The target is the Co2+/Mg2+ efflux protein ApaG from a Marinimicrobia bacterium.

Target sequence: MNKLDKINISCKSSYLEQRSDKSKHLYFFVYNIQILNESVKAYQLLSRYWEITDSNQNKQIIKGDGVVGEQPIIEPKQKFSYNSFCPLKTQFGTMKGYYIFRENSSGDEYKVKIPEFVLTVPNSIN

Starting minibinder sequence: MSLKEIKEELDELFDALAYIAYNDGKRSIPYLKRFEERVKYLIKELDDRDEEDVNKEEIRQLRRSANSLLDLLEFVMSRVKKKEEEEKKQ

In silico complex, binder last:
């Protein structure tokens, strides 16, 4: 119910085979987040909240200021994107959460949901 | 430190942390905090560079990589803390 209709979030993930070790149940993923500001107002990304769930139903909450050490101001019609990492003990899991954005002109804050996405080892790596 | 040396150290710290995450029964919070301090030192080295440096995009990407490593440290520390709490309940 708290959607800011003009902020669009896209999520992609990839398995990092080079830094993973199946024999040790260590599965690293990189994820890419793209944020498109389709509005006429500037928004600043203030904070993130993530819920990470693996195949054993273990949940881990990550929250903090900004993303990758930045609190970017996303100007009207502009994109911001970043990569980060997520380790799992299982070959499959999910990430979901939200960002808090501030509308720079008013100072109002909005919670914008991050669409749930999967972290999975591709079948071709078995 | 050169940018190459910073990149190489960040890669080494990533690998060391991945090893620690695998052997979580041998980790403690003070030990992991020393890794955190080292990553923060590298971020300071990057932040102290001239913003008009011809390498400013590489500096920004390294800073992002170092901050991603801090996020990974947070994952590992959270797991260690949760495991210690479960052991105290046993």
């Amino acid at each position: 119910m708290n959607k800011l209709d003009k902020i669009n979030i896209s999520c992609k993930s990839s398995y990092l085979e080079q830094r993973s070790d199946k024999s040790k149940h260590l599965y690293f993923f990189v994820y890419n987040i793209q944020i498109l500001n389709e509005s006429v107002k500037a928004y600043q990304l203030l904070s993130r909240y993530w819920e990470i769930t693996d195949s054993n139903q273990n949940k881990q909450i990550i929250k903090g200021d900004g993303v990758v050490g930045e609190q970017p101001i996303i100007e009207p019609k502009q994109k911001f994107s970043y990569n980060s990492f997520c380790p799992l003990k299982t070959q499959f899991g999910t990430m979901k959460g939200y960002y808090i954005f501030r509308e720079n002109s008013s100072g109002d804050e909005y919670k914008v949901k991050i669409p749930e996405f999967v972290l999975t080892v591709p079948n071709s790596i078995n | 430190m050169s940018l190459k040396e910073i990149k190489e150290e960040l890669d080494e710290l990533f690998d060391a942390l991945a090893y620690i995450a695998y052997n979580d029964g041998k980790r403690s919070i003070p030990y992991l905090k020393r890794f955190e301090e080292r990553v923060k030192y590298l971020i300071k080295e990057l932040d102290d560079r001239d913003e008009e440096d011809v390498n400013k995009e590489e500096i920004r990407q390294l800073r992002r990589s170092a901050n991603s490593l801090l996020d990974l440290l947070e994952f590992v520390m959270s797991r260690v803390k949760k495991k210690e709490e479960e052991e105290k309940k046993q």

All structures and changes in binding described here were predicted by computer, and none was measured experimentally.

## Design 1: A21V

Ala21, in a binder loop, only grazed the target's Lys89. Replacing it with valine left predicted affinity essentially unchanged. Val21 packed against the target's Leu26 and Pro87, so there appeared to be room for a branched side chain, but filling it brought no clear benefit. The starting sequence remained the baseline, the best design so far and the parent of the next.

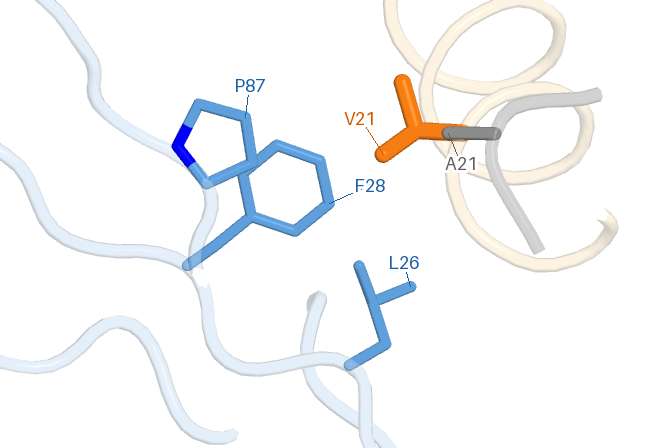
A21V beside target residues Leu26, Phe28 and Pro87, with the old side chain in gray, the new one in orange and the target's residues in blue. The close-ups each come from a single predicted structure, whose polar contacts are dashed; the text follows the consensus of the predictions, so the two can differ.

## Design 2: D15L/R79K

Asp15, on the binder's first helix, formed a salt bridge with the target's Arg19. Arg79, on the third helix, lay against the target's Lys89 despite their shared positive charge. The design was predicted to bind worse and was discarded. It could not be placed reliably on the target. Leucine cannot form a salt bridge and lysine retains the like charge, but neither substitution could be blamed individually.

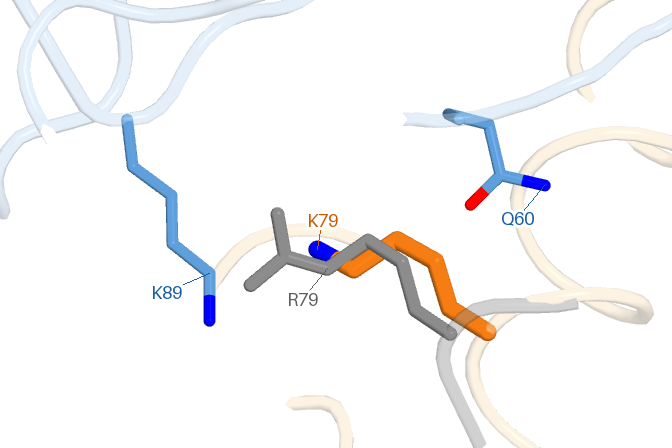
R79K with the target's Gln60 and Lys89.

## Design 3: R64Q

Arg64, on the third helix, packed against the target's Val68 and Phe80, formed a salt bridge with Glu70 and hydrogen-bonded to the backbone of Ser81. Glutamine had little effect on predicted binding, and the baseline stood. Gln64 still met Val68 and made a hydrogen bond to Glu70, suggesting that a fairly long, neutral donor could stand in for the positive charge.

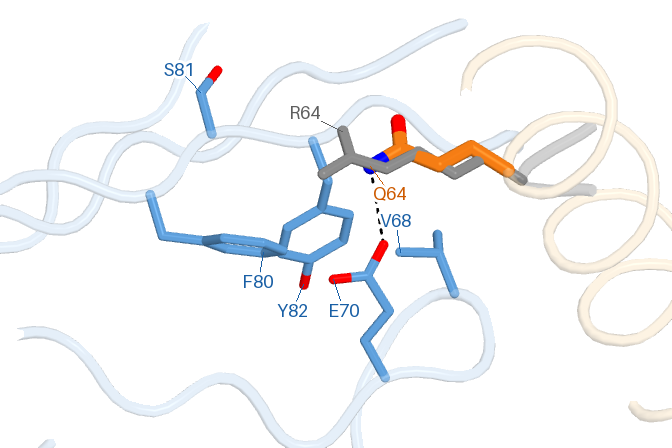
R64Q with the target's Val68, Glu70, Phe80, Ser81 and Tyr82.

## Design 4: N67E/D71N

Both positions lay on the third helix, where Asn67 rested on the target's Val68 and Gly69 and Asp71 paired with its Arg48. Predicted affinity fell, so the pair was rejected. No dependable model of the complex emerged. Removing the charge opposite Arg48 may have been costly, as may adding an acid near the target's Glu70.

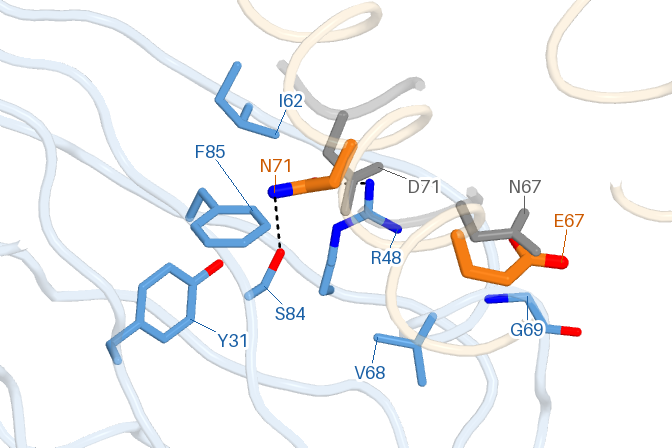
N67E/D71N with target residues including Arg48, Val68, Gly69 and Ser84.

## Design 5: D71E/L72V

This design altered Asp71, the partner of the target's Arg48, and its neighbor Leu72, which packed on the target's Phe28 and Pro87. Together the substitutions were predicted to stabilize the complex, and the design became the baseline.

Glu71 kept the salt bridge, packed against Arg48 and Val68, and hydrogen-bonded to Ser84 and the Val68 backbone. Val72 sat on Phe85 and Pro87. Glutamate's extra methylene group plausibly brought more partners within reach, although its contribution was not separated from that of valine.

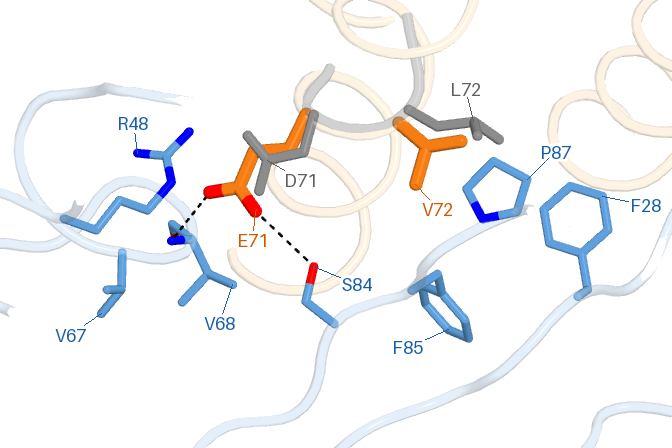
D71E/L72V with target residues including Arg48, Val68, Ser84, Phe85 and Pro87.

## Design 6: D11G

Asp11, on the first helix, had originally formed a salt bridge with the target's Arg19 but only brushed it in the current baseline. With glycine, predicted binding held steady, and the substitution was not kept. Gly11 was similarly marginal to the interface, implying that this acid contributed little.

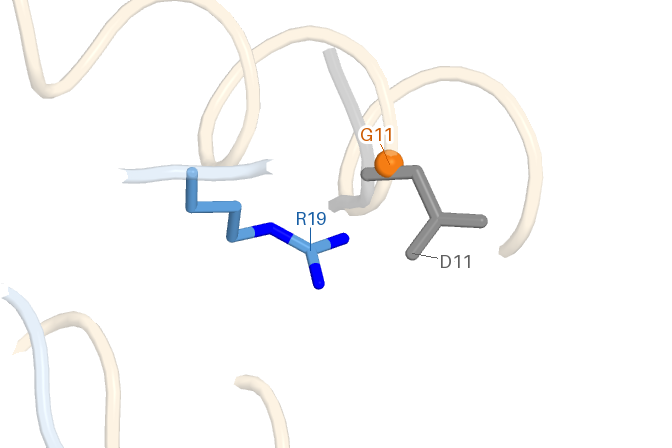
D11G with the target's Arg19.

## Design 7: D24I/E71A

The binder's loop residue Asp24 formed a salt bridge with the target's Lys89, while Glu71 engaged Arg48, Val68 and Ser84. This combination was predicted to diminish binding and was dropped. Ile24 had no consistent contact with the target, and Ala71 scarcely reached Arg48. The loss of charge pairing and hydrogen bonding was a likely cause, though the share of each position was unknown.

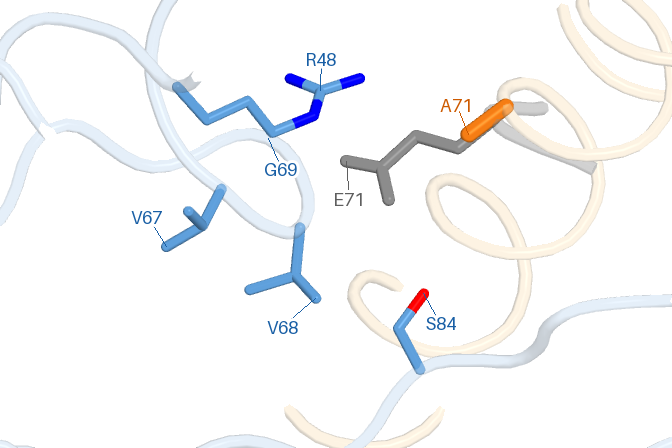
E71A with target residues including Arg48, Val68 and Ser84.

## Design 8: R60I/R64A

Arg60 and Arg64, a turn apart on the third helix, both formed salt bridges with the target's Glu70. Arg64 also touched Val68, Phe80 and the Ser81 backbone. Predicted affinity fell sharply, and the baseline was retained. The binder's placement became uncertain. Unlike the glutamine in Design 3, neither new side chain could donate a hydrogen bond, so Glu70 was probably left without a polar partner.

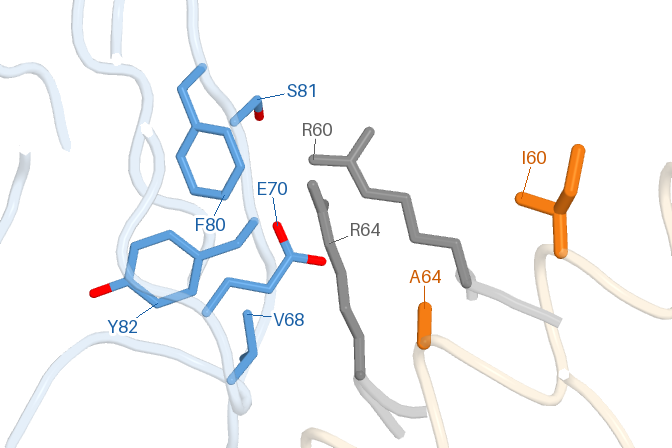
R60I/R64A with the target's Val68, Glu70, Phe80, Ser81 and Tyr82.

## Design 9: N67L/S78T

On the third helix, Asn67 lay against the target's Val68 and Gly69, and Ser78 made glancing contact with its Gln60. The design was predicted to bind far worse and was set aside. Both substitutions added nonpolar bulk, but without a trustworthy bound structure, the cause could not be traced to either.

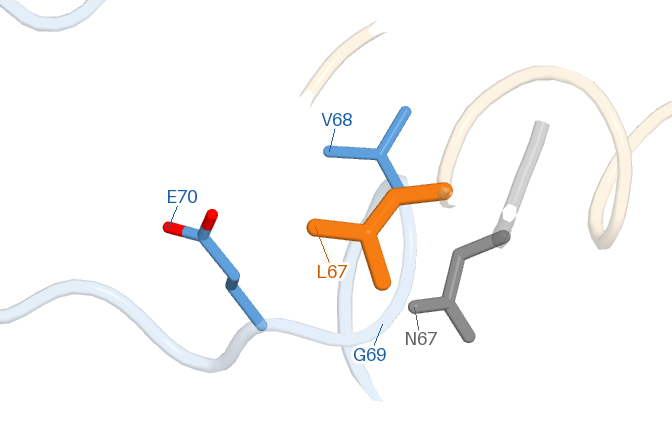
N67L with the target's Val68, Gly69 and Glu70.

## Design 10: N67L

Here leucine alone replaced Asn67, opposite the target's Val68 and Gly69. It was predicted to destabilize the complex severely and was not adopted. Again no reliable binding arrangement was found. N67L was therefore sufficient for a loss like that in Design 9, perhaps because its branched tip fitted poorly against this target loop.

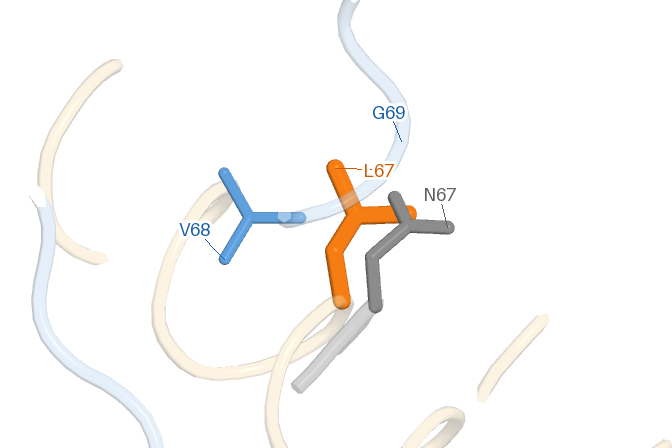
N67L with the target's Val68 and Gly69.

## Design 11: R64D

Aspartate replaced Arg64, which spanned the target's Val68, Glu70, Phe80 and Ser81. A steep drop in predicted affinity followed, leaving the baseline in place. The model gave no credible placement of the binder. Whereas glutamine had preserved some reach and a hydrogen bond donor, aspartate offered neither and presumably repelled Glu70.

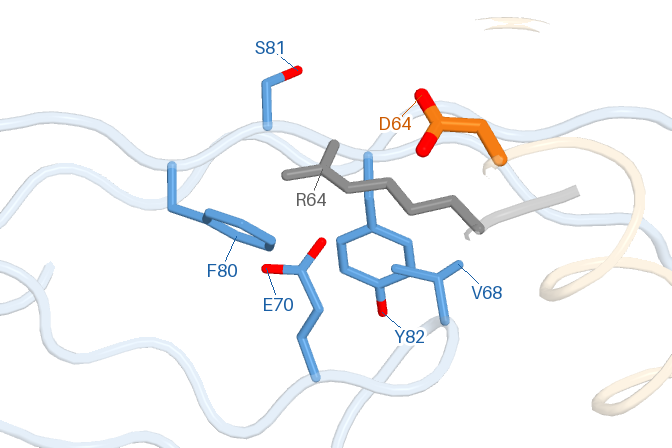
R64D with the target's Val68, Glu70, Phe80, Ser81 and Tyr82.

## Design 12: N67F

Phenylalanine was placed at binder position 67, where asparagine contacted the target's Val68 and Gly69. The substitution was predicted to boost binding greatly, and this design became the baseline.

Phe67 packed on the same residues, but the surrounding interface shifted. New hydrogen bonds joined the binder's Arg63, Ser68 and Glu71 to the target's Gly69 backbone, Ser84 and Tyr31, respectively. Glu71 gave up its packing on Arg48 and its bond to the Val68 backbone, and the binder's Tyr22 lost contact with the target's Leu26.

Hydrophobicity alone could not explain the gain, given the result with leucine. Glycine leaves the backbone exposed, and a flat ring may have lain against Gly69 in a way that a branched side chain could not.

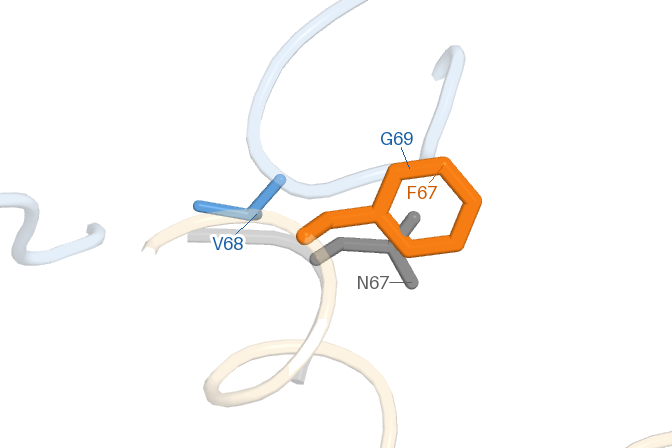
N67F with the target's Val68 and Gly69.

## Design 13: V72A

Val72 now touched the target's Phe28, Phe85 and Pro87. Shortening it to alanine was predicted to leave binding about the same, so valine stayed. Ala72 retained only the Pro87 contact, while the binder's Ser68 gained a hydrogen bond to the backbone of the target's Asn83. Either that bond compensated, or the lost packing mattered little.

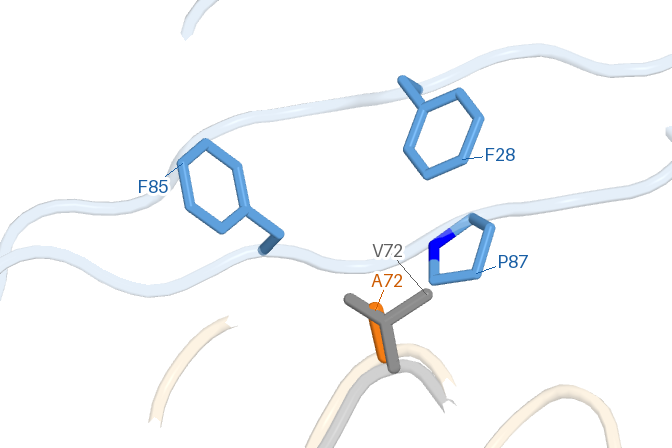
V72A with the target's Phe28, Phe85 and Pro87.

## Design 14: Y22F/R79Y

The binder's loop residue Tyr22 packed on the target's Lys24. Arg79 hydrogen-bonded to the target's Gln60 and Pro87 backbone but remained close to the like-charged Lys89. Predicted affinity rose, and both substitutions entered the baseline.

Phe22 settled against Leu26, Pro87, Leu88 and Lys89. Tyr79 packed on Gln60 and Lys89 and made a hydrogen bond involving backbone with Gln60. The binder's Ser78 also gained a bond to Gln60, while its Phe75 lost one, and the salt bridges from Asp11 to Arg19 and Asp24 to Lys89 disappeared. Losing a hydroxyl may have suited residue 22 to this largely nonpolar patch, and neutralizing residue 79 may have relieved repulsion. Neither was tested alone.

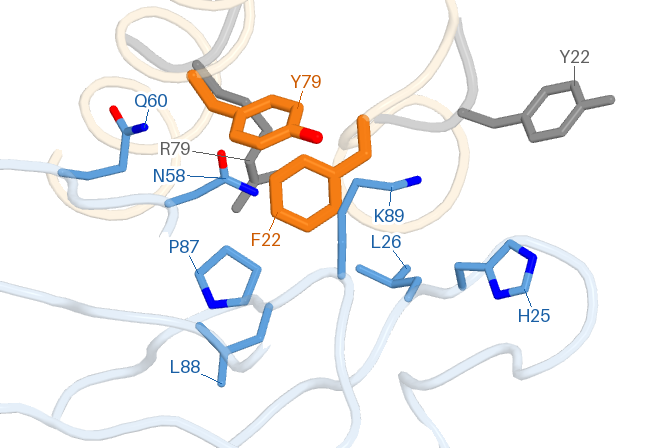
Y22F/R79Y with target residues including Leu26, Gln60, Pro87, Leu88 and Lys89.

## Design 15: R27E/E51K

Neither Arg27, on the binder's second helix, nor Glu51, in a loop, had a lasting contact with the target. Reversing both charges made no appreciable difference to predicted affinity, and the baseline was unchanged. The new side chains also stayed clear of the target, which probably explained the tolerance.

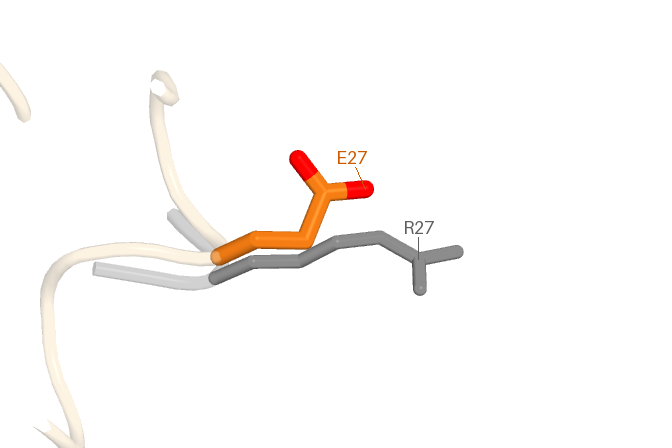
R27E, with no target residue near enough to be drawn.

## Design 16: D15E/Y79F

Asp15 formed a salt bridge with the target's Arg19, and Tyr79 engaged its Gln60 and Lys89. These conservative substitutions were predicted to destabilize the complex and were not carried forward. Glu15 hardly met Arg19, and Phe79 kept Lys89 but lost Gln60. Either loss could have been responsible. Lengthening an acid had accompanied a gain at position 71, but here it seemed to spoil the pairing.

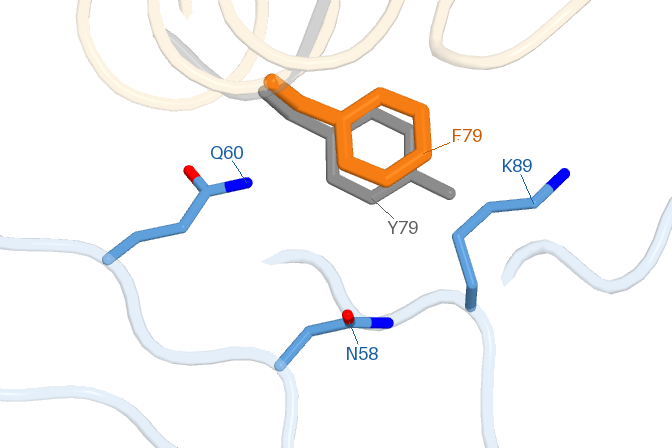
Y79F with the target's Asn58, Gln60 and Lys89.

## What the predictions favor

The best design was Design 14, which carried Y22F/N67F/D71E/L72V/R79Y. It had a confidently modelled interface and was predicted to bind far better than the starting minibinder.

Final sequence: MSLKEIKEELDELFDALAYIAFNDGKRSIPYLKRFEERVKYLIKELDDRDEEDVNKEEIRQLRRSAFSLLEVLEFVMSYVKKKEEEEKKQ

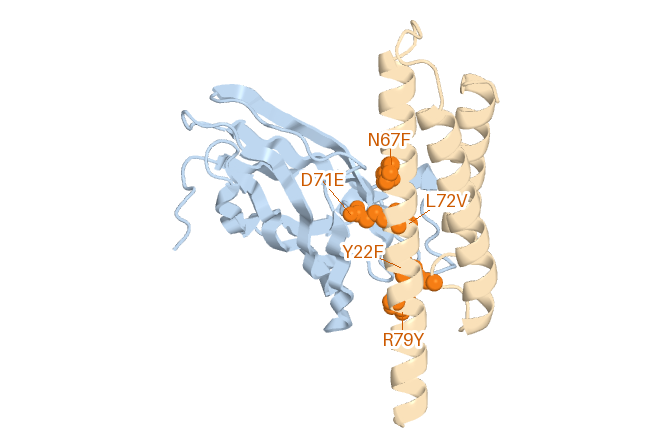
The whole final complex, with the target in pale blue, the binder in pale orange and side chains that differ from the start as orange spheres.

The binder's third helix carried most of the interface. The predictions most clearly favored phenylalanine at position 67, against the target's Val68 and Gly69. They also favored long hydrogen bond donors facing the target's Glu70, supplied by Arg60 and Arg64, with glutamine tolerated at 64 in the starting background. Paired substitutions supported glutamate at 71 for the target's Arg48, Tyr31 and Ser84, phenylalanine at 22 for the patch around Leu26 and Pro87, tyrosine at 79 for Gln60 and Lys89, and aspartate at 15 for Arg19.

Position 72 accepted small nonpolar side chains. The binder's Phe14, on the target's Phe28 and Phe85, and Phe75, on Ile52, Ile62 and Pro87, provided further packing but were never varied. Substitutions at 11, 21, 27 and 51 made little difference.

The predictions argued most strongly against leucine at 67, aspartate at 64 and replacing both Arg60 and Arg64 with nonpolar residues. Designs that removed the negative charge at 15 or 71 were also predicted to bind worse, although each included a second substitution.